# Mutating an antibody Fv against a DUF1659 protein

The target is a DUF1659 domain-containing protein from Sporomusaceae: MAVSKAVESSKMVLRVQTGLDAAGKAVYKNVSLSGLNPAAADADVYDAATALGGLQKDTVASVLRVDQGHLTNA

The starting Fv, numbered sequentially along each chain: VH: EVQLVQSGAEVKKPGSSVKVSCKASGYTSNIPDTHWVRQAPGQGLEWIGYINPFFGATKYAQKFQGRVTLTSDKSTSTAYMELSSLRSEDTAVYYCARPDFDADSGWVWGQGTTVTVSS VL: DIQMTQSPSSLSASVGDRVTITCRASEHVDDFLSWYQQKPGKVPKLLIYNADSLEEGVPSRFSGSGSGTDFTLTISSLQPEDVATYYCQHDFTDSWTFGQGTRLEIK

Structure prediction before any mutation:
């Protein structure tokens, strides 16, 4: 028997740079997109993030994938 | 600037259904996810669910499973929430909210739609 | 689902007071925590996103802090226009949860 993870939900987050603060430090915003298929391959998720990043004006600094899952030992 | 404009107030009888619209302007036709939230008089904010037409996904809070349907129309940039089998406790202001791709805020909210369920 | 618990449920304070409202998540939500202000008959207004980032146009007397499970909204010097109900909300997962709200009044 092995421990496995059943991913129950996934979402994509585009971390975008929206500007600079008064000290010249980058300011970021998280743009969350719900309903990512938990079975989607990371490469396909990144391609989707690239397409979605093109729909808005701010530079995508990073792409996050948030998975929520249940661990079982069955 | 992104704006969300919701349909007007509704008065409904118990057992009927209501369909609230939420039209986005200032977005491209590929609308990101839309979340729905309600607030009964004197109560807090209660999440209903989301629809993401880009991923083709919907999710409903357990309380609403089986009574709520979320849909969207990409050609009109409009999201819809339909709630069936209405009861008096469904009397609330219903809000849509969406991520703000083009401005310096996290979520943009519609102005709210008052739904009153009474006999 | 992740539960969000606010404290206190209500409070009264005088103009000029420092006001602190807390929010506790039942599970780790990293910095995916927002604070909203809602005045009667109005839509919720975003004050703080990413736990500690001030939304554009929000007065600098508002600040947020915390990460993980424990978060705080602070009003450094309460003003009459700050009378409202305040909500925390997480969007760490694809489901949202709101705190029950904190009603703030002026003495």
């Amino acid at each position: 028997m092995a421990v496995s993870k059943a991913v129950e939900s996934s979402k994509m987050v585009l971390r975008v740079q929206t500007g600079l603060d008064a000290a010249g430090k980058a300011v970021y915003k998280n743009v969350s997109l719900s309903g990512l298929n938990p079975a989607a391959a990371d490469a396909d998720v990144y391609d989707a993030a690239t397409a979605l990043g093109g729909l808005q004006k701010d530079t995508v600094a990073s792409v996050l994938r948030v998975d929520q899952g249940h661990l079982t030992n069955a | 600037e992104v704006q969300l404009v919701q349909s007007g107030a509704e008065v409904k009888k118990p057992g009927s259904s209501v369909k609230v619209s939420c039209k986005a302007s200032g977005y491209t036709s590929n609308i990101p996810d839309t979340h729905w939230v309600r607030q009964a008089p004197g109560q807090g904010l209660e999440w209903i669910g989301y629809i993401n037409p880009f991923f083709g996904a919907t999710k409903y809070a357990q309380k609403f499973q089986g009574r709520v349907t979320l849909t969207s129309d990409k050609s009109t940039s409009t999201a819809y929430m339909e709630l069936s089998s209405l009861r008096s406790e469904d009397t609330a202001v219903y809000y849509c909210a969406r991520p703000d791709f083009d401005a310096d805020s996290g979520w943009v909210w519609g102005q709210g739609t008052t739904v009153t369920v009474s006999s | 689902d992740i539960q969000m618990t606010q404290s206190p449920s209500s409070l009264s304070a005088s103009v000029g007071d420092r006001v602190t409202i807390t929010c506790r998540a039942s599970e780790h939500v990293d910095d995916f925590l927002s604070w909203y202000q809602q005045k009667p008959g109005k839509v919720p207004k975003l004050l703080i996103y990413n736990a500690d980032s001030l939304e554009e146009g929000v007065p600098s007397r508002f600040s947020g802090s915390g990460s993980g499970t424990d978060f705080t909204l602070t009003i450094s010097s309460l003003q009459p226009e700050d009378v409202a109900t305040y909500y925390c909300q997480h969007d760490f997962t694809d489901s949202w949860t709101f705190g029950q709200g904190t009603r703030l009044e002026i003495k």

Every structure and outcome here is a prediction, and none rests on measurement.

## 1. Heavy F55L, light D91G

Heavy Phe55 covers target Met12 and Leu33 through Leu36, while light Asp91 makes a backbone hydrogen bond to target Lys11. The design underperforms the starting baseline in silico. No reliable pose emerges, so the cause stays open.

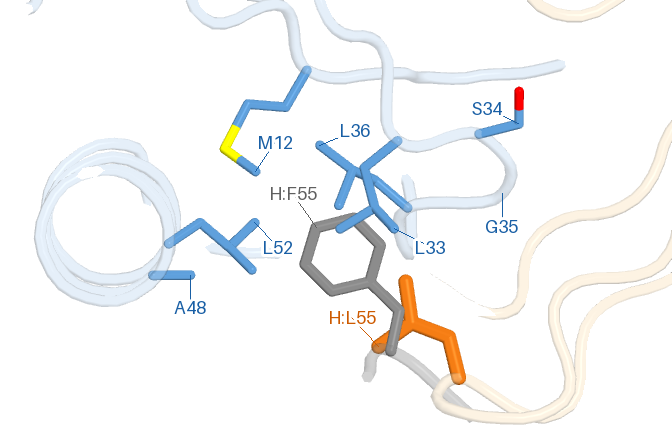
Heavy F55L near target Met12 and Leu33 through Leu36, with the old side chain gray, the new orange and the target blue. In every panel, a dashed line is a polar contact in that particular model; some don't hold up in repeat predictions, and the text doesn't count them.

## 2. Heavy P99Y

Heavy Pro99, in CDR-H3, only grazes target Val31, Ser32 and Leu33. The modelled interface improves, and this becomes the baseline.

The tyrosine rests against target Val31. Target Lys29 gains a salt bridge with light Glu55 and switches backbone partners from heavy Ala103 to Asp104, although heavy His35 and Asn52 lose hydrogen bonds to target Ser34. Replacing rigid proline may let the loop settle more favorably.

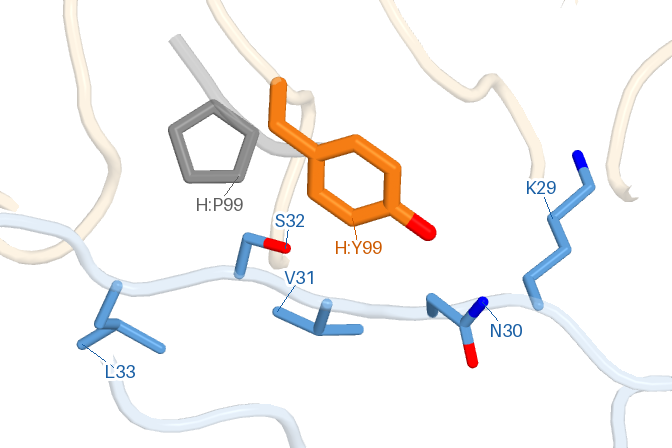
Heavy P99Y beside target Lys29 through Leu33.

## 3. Heavy Y99F, light T93G

Heavy Tyr99 touches target Val31; light Thr93 contacts target Gln68 and, through its backbone, Lys11. The pair is inferior by the score. The Val31 and Lys11 contacts survive, but glycine cannot reach Gln68, and packing at target Ser34 and Gly35 thins. Either mutation could be responsible.

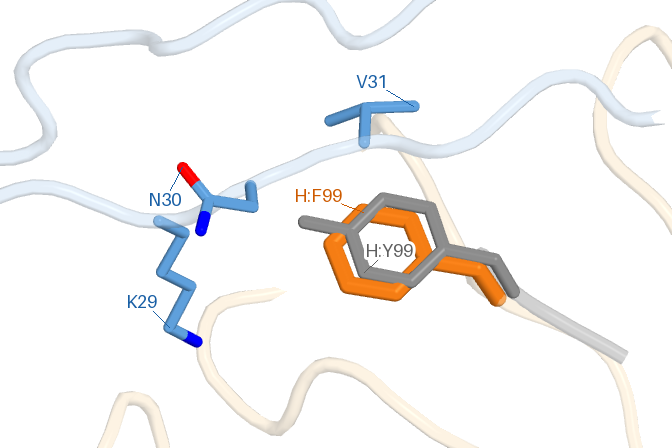
Heavy Y99F beside target Lys29, Asn30 and Val31.

## 4. Light D94S

Light Asp94, in CDR-L3, lies against target Ser34. With serine, the modelled interaction gets weaker. The shorter side chain only skims that region, suggesting that aspartate's reach or charge helps.

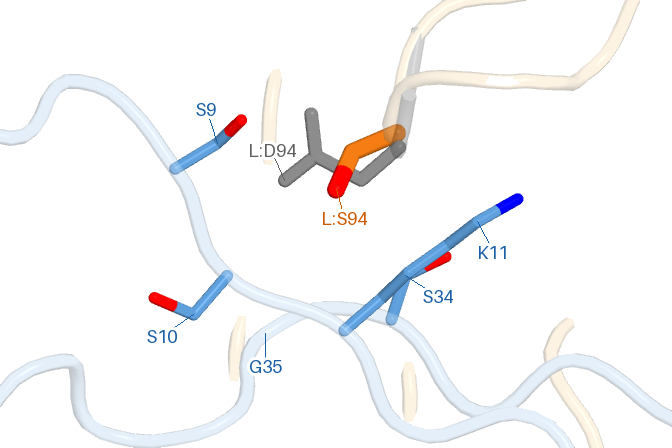
Light D94S near target Lys11, Ser34 and Gly35.

## 5. Heavy D33G, light D94Y

Heavy Asp33, in CDR-H1, touches target Leu33 and hydrogen-bonds to the backbone and side chain of target Ser34, which light Asp94 also contacts. The modelled interface deteriorates sharply, with no dependable pose. Glycine cannot supply those bonds and tyrosine may crowd the site, but their effects are inseparable here.

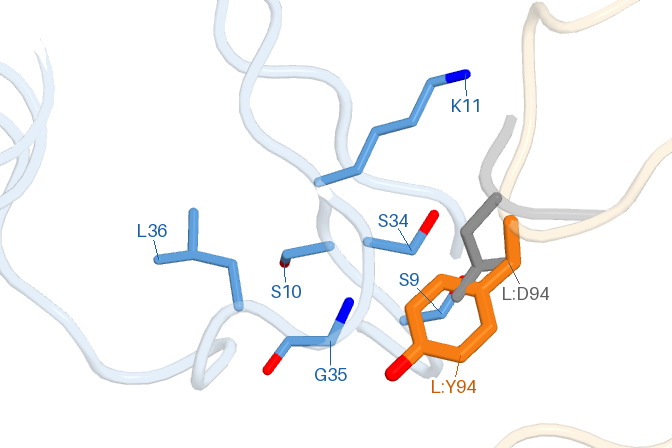
Light D94Y near target Lys11 and Ser34 through Leu36.

## 6. Heavy D33S

Heavy Asp33, the partner of target Ser34, now changes alone. The design is far inferior by the score.

Serine keeps the bond to Ser34's backbone but loses its hydroxyl. Heavy Phe54 leaves target Leu52, heavy Phe55 leaves target Leu33, and light Glu55 loses its salt bridge. The carboxylate probably helps position the wider interface.

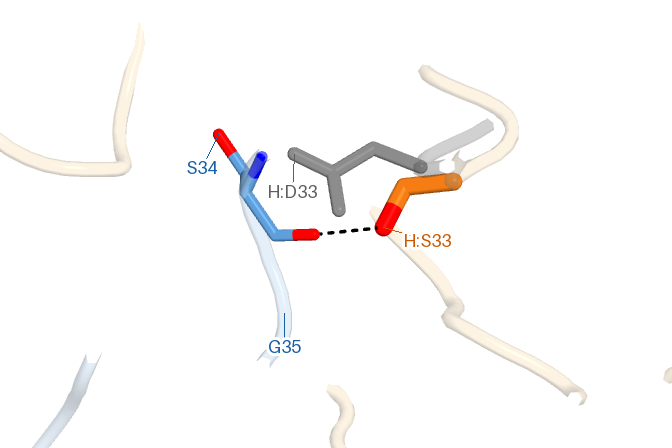
Heavy D33S near target Ser34 and Gly35, with the old binder overlaid on the new pose.

## 7. Heavy P32L, heavy F101W

Heavy Pro32 has no consistent target contact, while heavy Phe101 meets target Val31 and Gln56. The design outperforms the baseline in silico, and both mutations carry forward.

The leucine takes over contact with target Leu33 from heavy Asp33, and the larger tryptophan ring additionally reaches target Leu55 on a helix. Both plausibly bury more hydrophobic surface, though neither is tested alone.

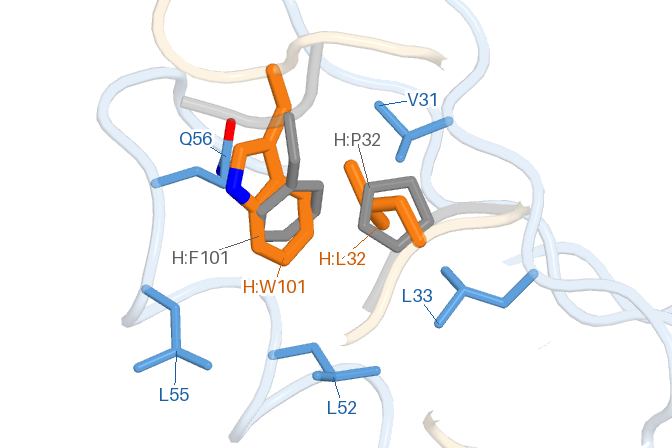
Heavy F101W and P32L among target Val31, Leu33, Leu55 and Gln56.

## 8. Heavy W101Y, light Y49S

Heavy Trp101 spans target Val31, Leu55 and Gln56; light Tyr49, in the framework, leans on target Lys29. The modelled interaction gets weaker.

Heavy Tyr101 retains the packing and adds a hydrogen bond to target Leu52's backbone, while light Ser49 scarcely reaches Lys29. Lost aromatic surface at either site may outweigh the new bond.

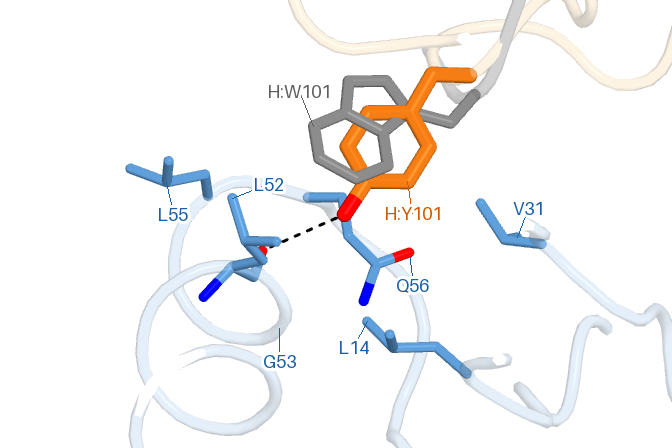
Heavy W101Y among target Val31, Leu52, Leu55 and Gln56.

## 9. Heavy Y99D, light S53V

Heavy Tyr99 sits against target Val31, and light Ser53, in CDR-L2, has no lasting target contact. The result is superior by the score and becomes the baseline.

Heavy Asp99 forms a salt bridge with target Lys29, which trades its backbone bond from heavy Asp104 for bonds from heavy Asp100 and Ala103. Light Val53 meets target Val27, while light Tyr49 and Asp94 lose their packing. Charge pairing and the new hydrophobic contact may both contribute.

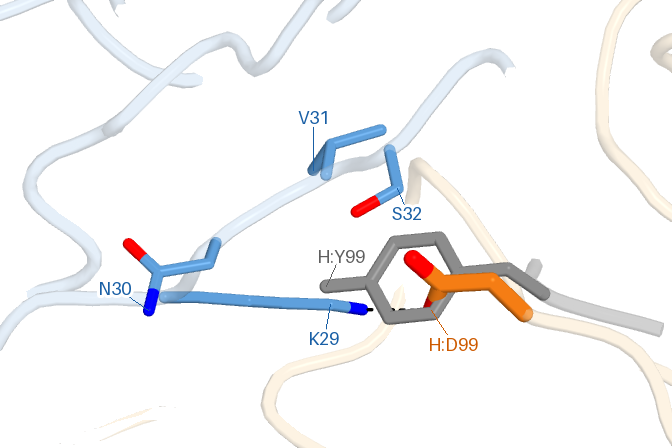
Heavy Y99D beside target Lys29 through Ser32.

## 10. Heavy D33Y

Heavy Asp33 still touches and hydrogen-bonds to target Ser34. Tyrosine underperforms by a wide margin in silico.

It preserves those bonds and adds packing on target Ser32 and Leu33, although heavy Leu32 loses Leu33, and heavy Asn52 and Phe55 stop packing against Ser34. The contacts hardly explain so large a drop; perhaps the site needs aspartate's charge and compact shape.

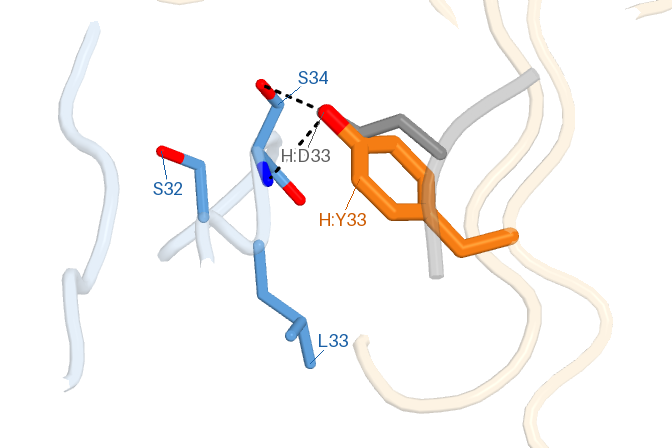
Heavy D33Y beside target Ser32, Leu33 and Ser34.

## 11. Heavy D33S, light D94G

Heavy Asp33 bonds to target Ser34, whereas light Asp94 now only brushes target Ser9, Lys11 and Ser34. The modelled interaction gets much weaker.

Both replacements make only marginal contact, heavy Trp101 loses target Leu55, and light Thr93 loses its bond to Lys11. Given design 6, heavy D33S is the likelier cause.

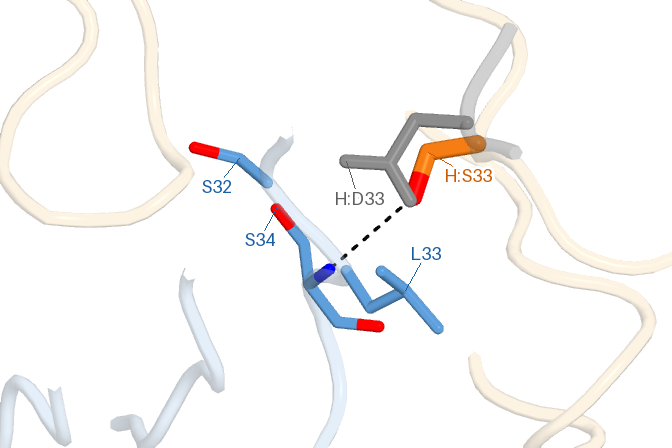
Heavy D33S beside target Ser32, Leu33 and Ser34.

## 12. Heavy I31V, light Y49D

Heavy Ile31 contacts target Leu33, and light Tyr49 now just grazes target Tyr28. The modelled interface deteriorates.

The valine shifts to target Leu52, and the aspartate finds no stable partner. Heavy Ala103 loses its bond to target Lys29, and heavy Asp104 leaves target Thr18. The framework tyrosine may support CDR-H3 indirectly.

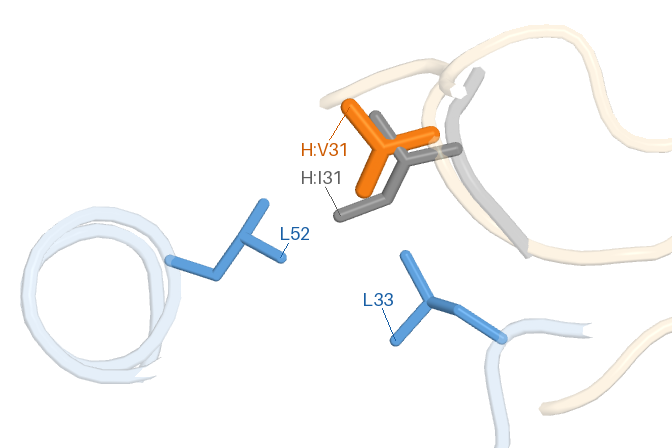
Heavy I31V near target Leu33 and Leu52.

## 13. Heavy L32F, light F32D

Heavy Leu32 touches target Leu33; light Phe32, in CDR-L1, covers target Val13, Asn30 and Leu64. By the score, this design is far inferior.

Light Asp32 keeps only a faint contact with Asn30. Heavy Phe32 moves to target Val31, heavy Trp101 shifts off target Leu55, and heavy Asp104 loses its salt bridge with target Lys57. Replacing a ring with a charge at a largely hydrophobic patch is probably costly, though the heavy mutation may contribute.

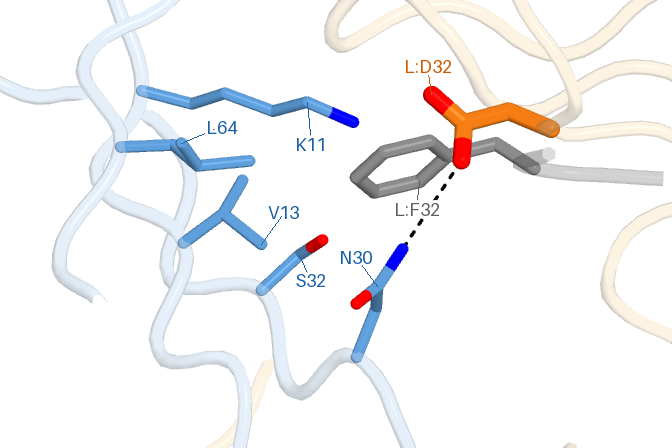
Light F32D near target Val13, Asn30 and Leu64.

## 14. Heavy Y50F, heavy F54Y

In CDR-H2, heavy Tyr50 lies over target Ser34 and Gly35, hydrogen-bonding to the latter's backbone, and heavy Phe54 contacts target Leu33 and Leu52. The modelled interaction is about unchanged, so the baseline stays. Both rings keep their packing while the hydrogen bond disappears, suggesting that the rings matter more than the hydroxyls.

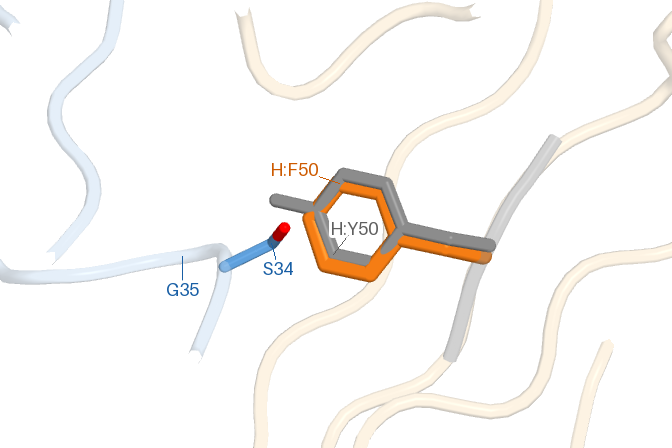
Heavy Y50F beside target Ser34 and Gly35.

## 15. Heavy I31V, heavy D102A

Heavy Ile31 meets target Leu33, while heavy Asp102 only skims target Gln56 and Lys57. The design roughly ties in silico and is not kept.

Valine again moves to target Leu52, and alanine remains peripheral. This apparent tolerance points to light Y49D as the likelier liability in design 12.

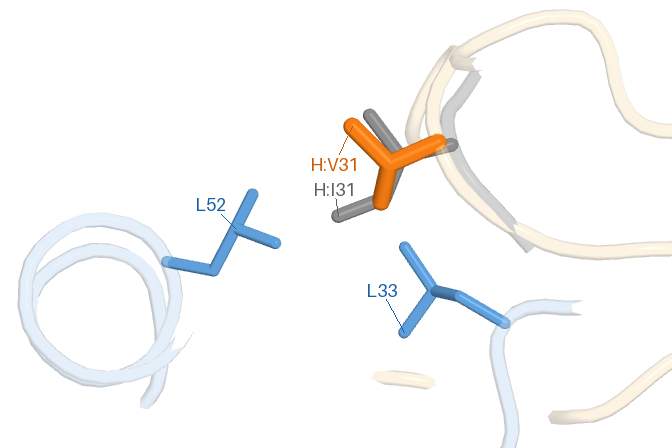
Heavy I31V with target Leu33 and Leu52.

## 16. Heavy F55Q, heavy D100S

Heavy Phe55 covers target Met12 and Leu33 through Leu36; heavy Asp100 bonds through its backbone to target Lys29. The design underperforms in silico.

Serine still hydrogen-bonds to Lys29, but glutamine only brushes target Gly35, and heavy Leu32, Tyr50 and Asn52 lose some packing. Losing the ring is the likelier cause, consistent with design 1, though neither design isolates it.

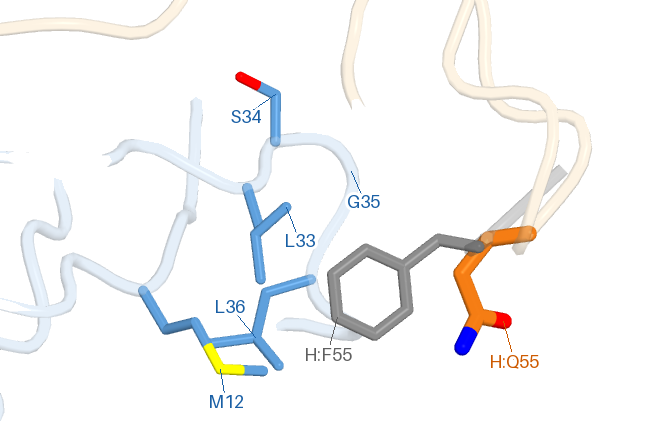
Heavy F55Q near target Met12 and Leu33 through Leu36.

## What this target wants

Design 9 is the best overall, far superior to the start by the score. It carries heavy P32L, P99D and F101W with light S53V: VH: EVQLVQSGAEVKKPGSSVKVSCKASGYTSNILDTHWVRQAPGQGLEWIGYINPFFGATKYAQKFQGRVTLTSDKSTSTAYMELSSLRSEDTAVYYCARDDWDADSGWVWGQGTTVTVSS VL: DIQMTQSPSSLSASVGDRVTITCRASEHVDDFLSWYQQKPGKVPKLLIYNADVLEEGVPSRFSGSGSGTDFTLTISSLQPEDVATYYCQHDFTDSWTFGQGTRLEIK

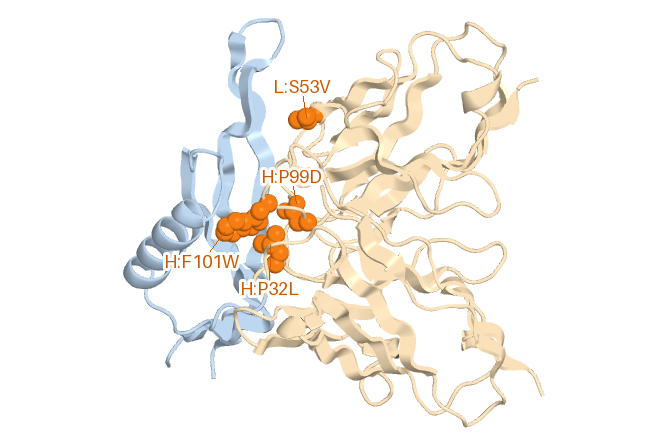
The final complex, with the target pale blue, the binder pale orange and side chains that differ from the start as orange spheres.

The predictions most clearly favor aspartate at heavy 33, facing target Ser34. Around it they favor hydrophobic cover: heavy Leu32 on target Leu33, aromatic rings at heavy 50, 54 and 55, and heavy Trp101 between target Val31 and Leu55. Target Lys29 appears well served by heavy Asp99 and the surrounding CDR-H3 backbone.

On the light chain, the favored design places Phe32 over target Val13 and Leu64, and retains light Tyr49. Light Val53 meets target Val27, and the CDR-L3 backbone bonds to target Lys11. Many of these preferences come from paired mutations, so individual credit is uncertain.

The predictions argue against shrinking or enlarging heavy Asp33, trading interface aromatics for small or polar side chains and, more tentatively, introducing glycine into CDR-L3.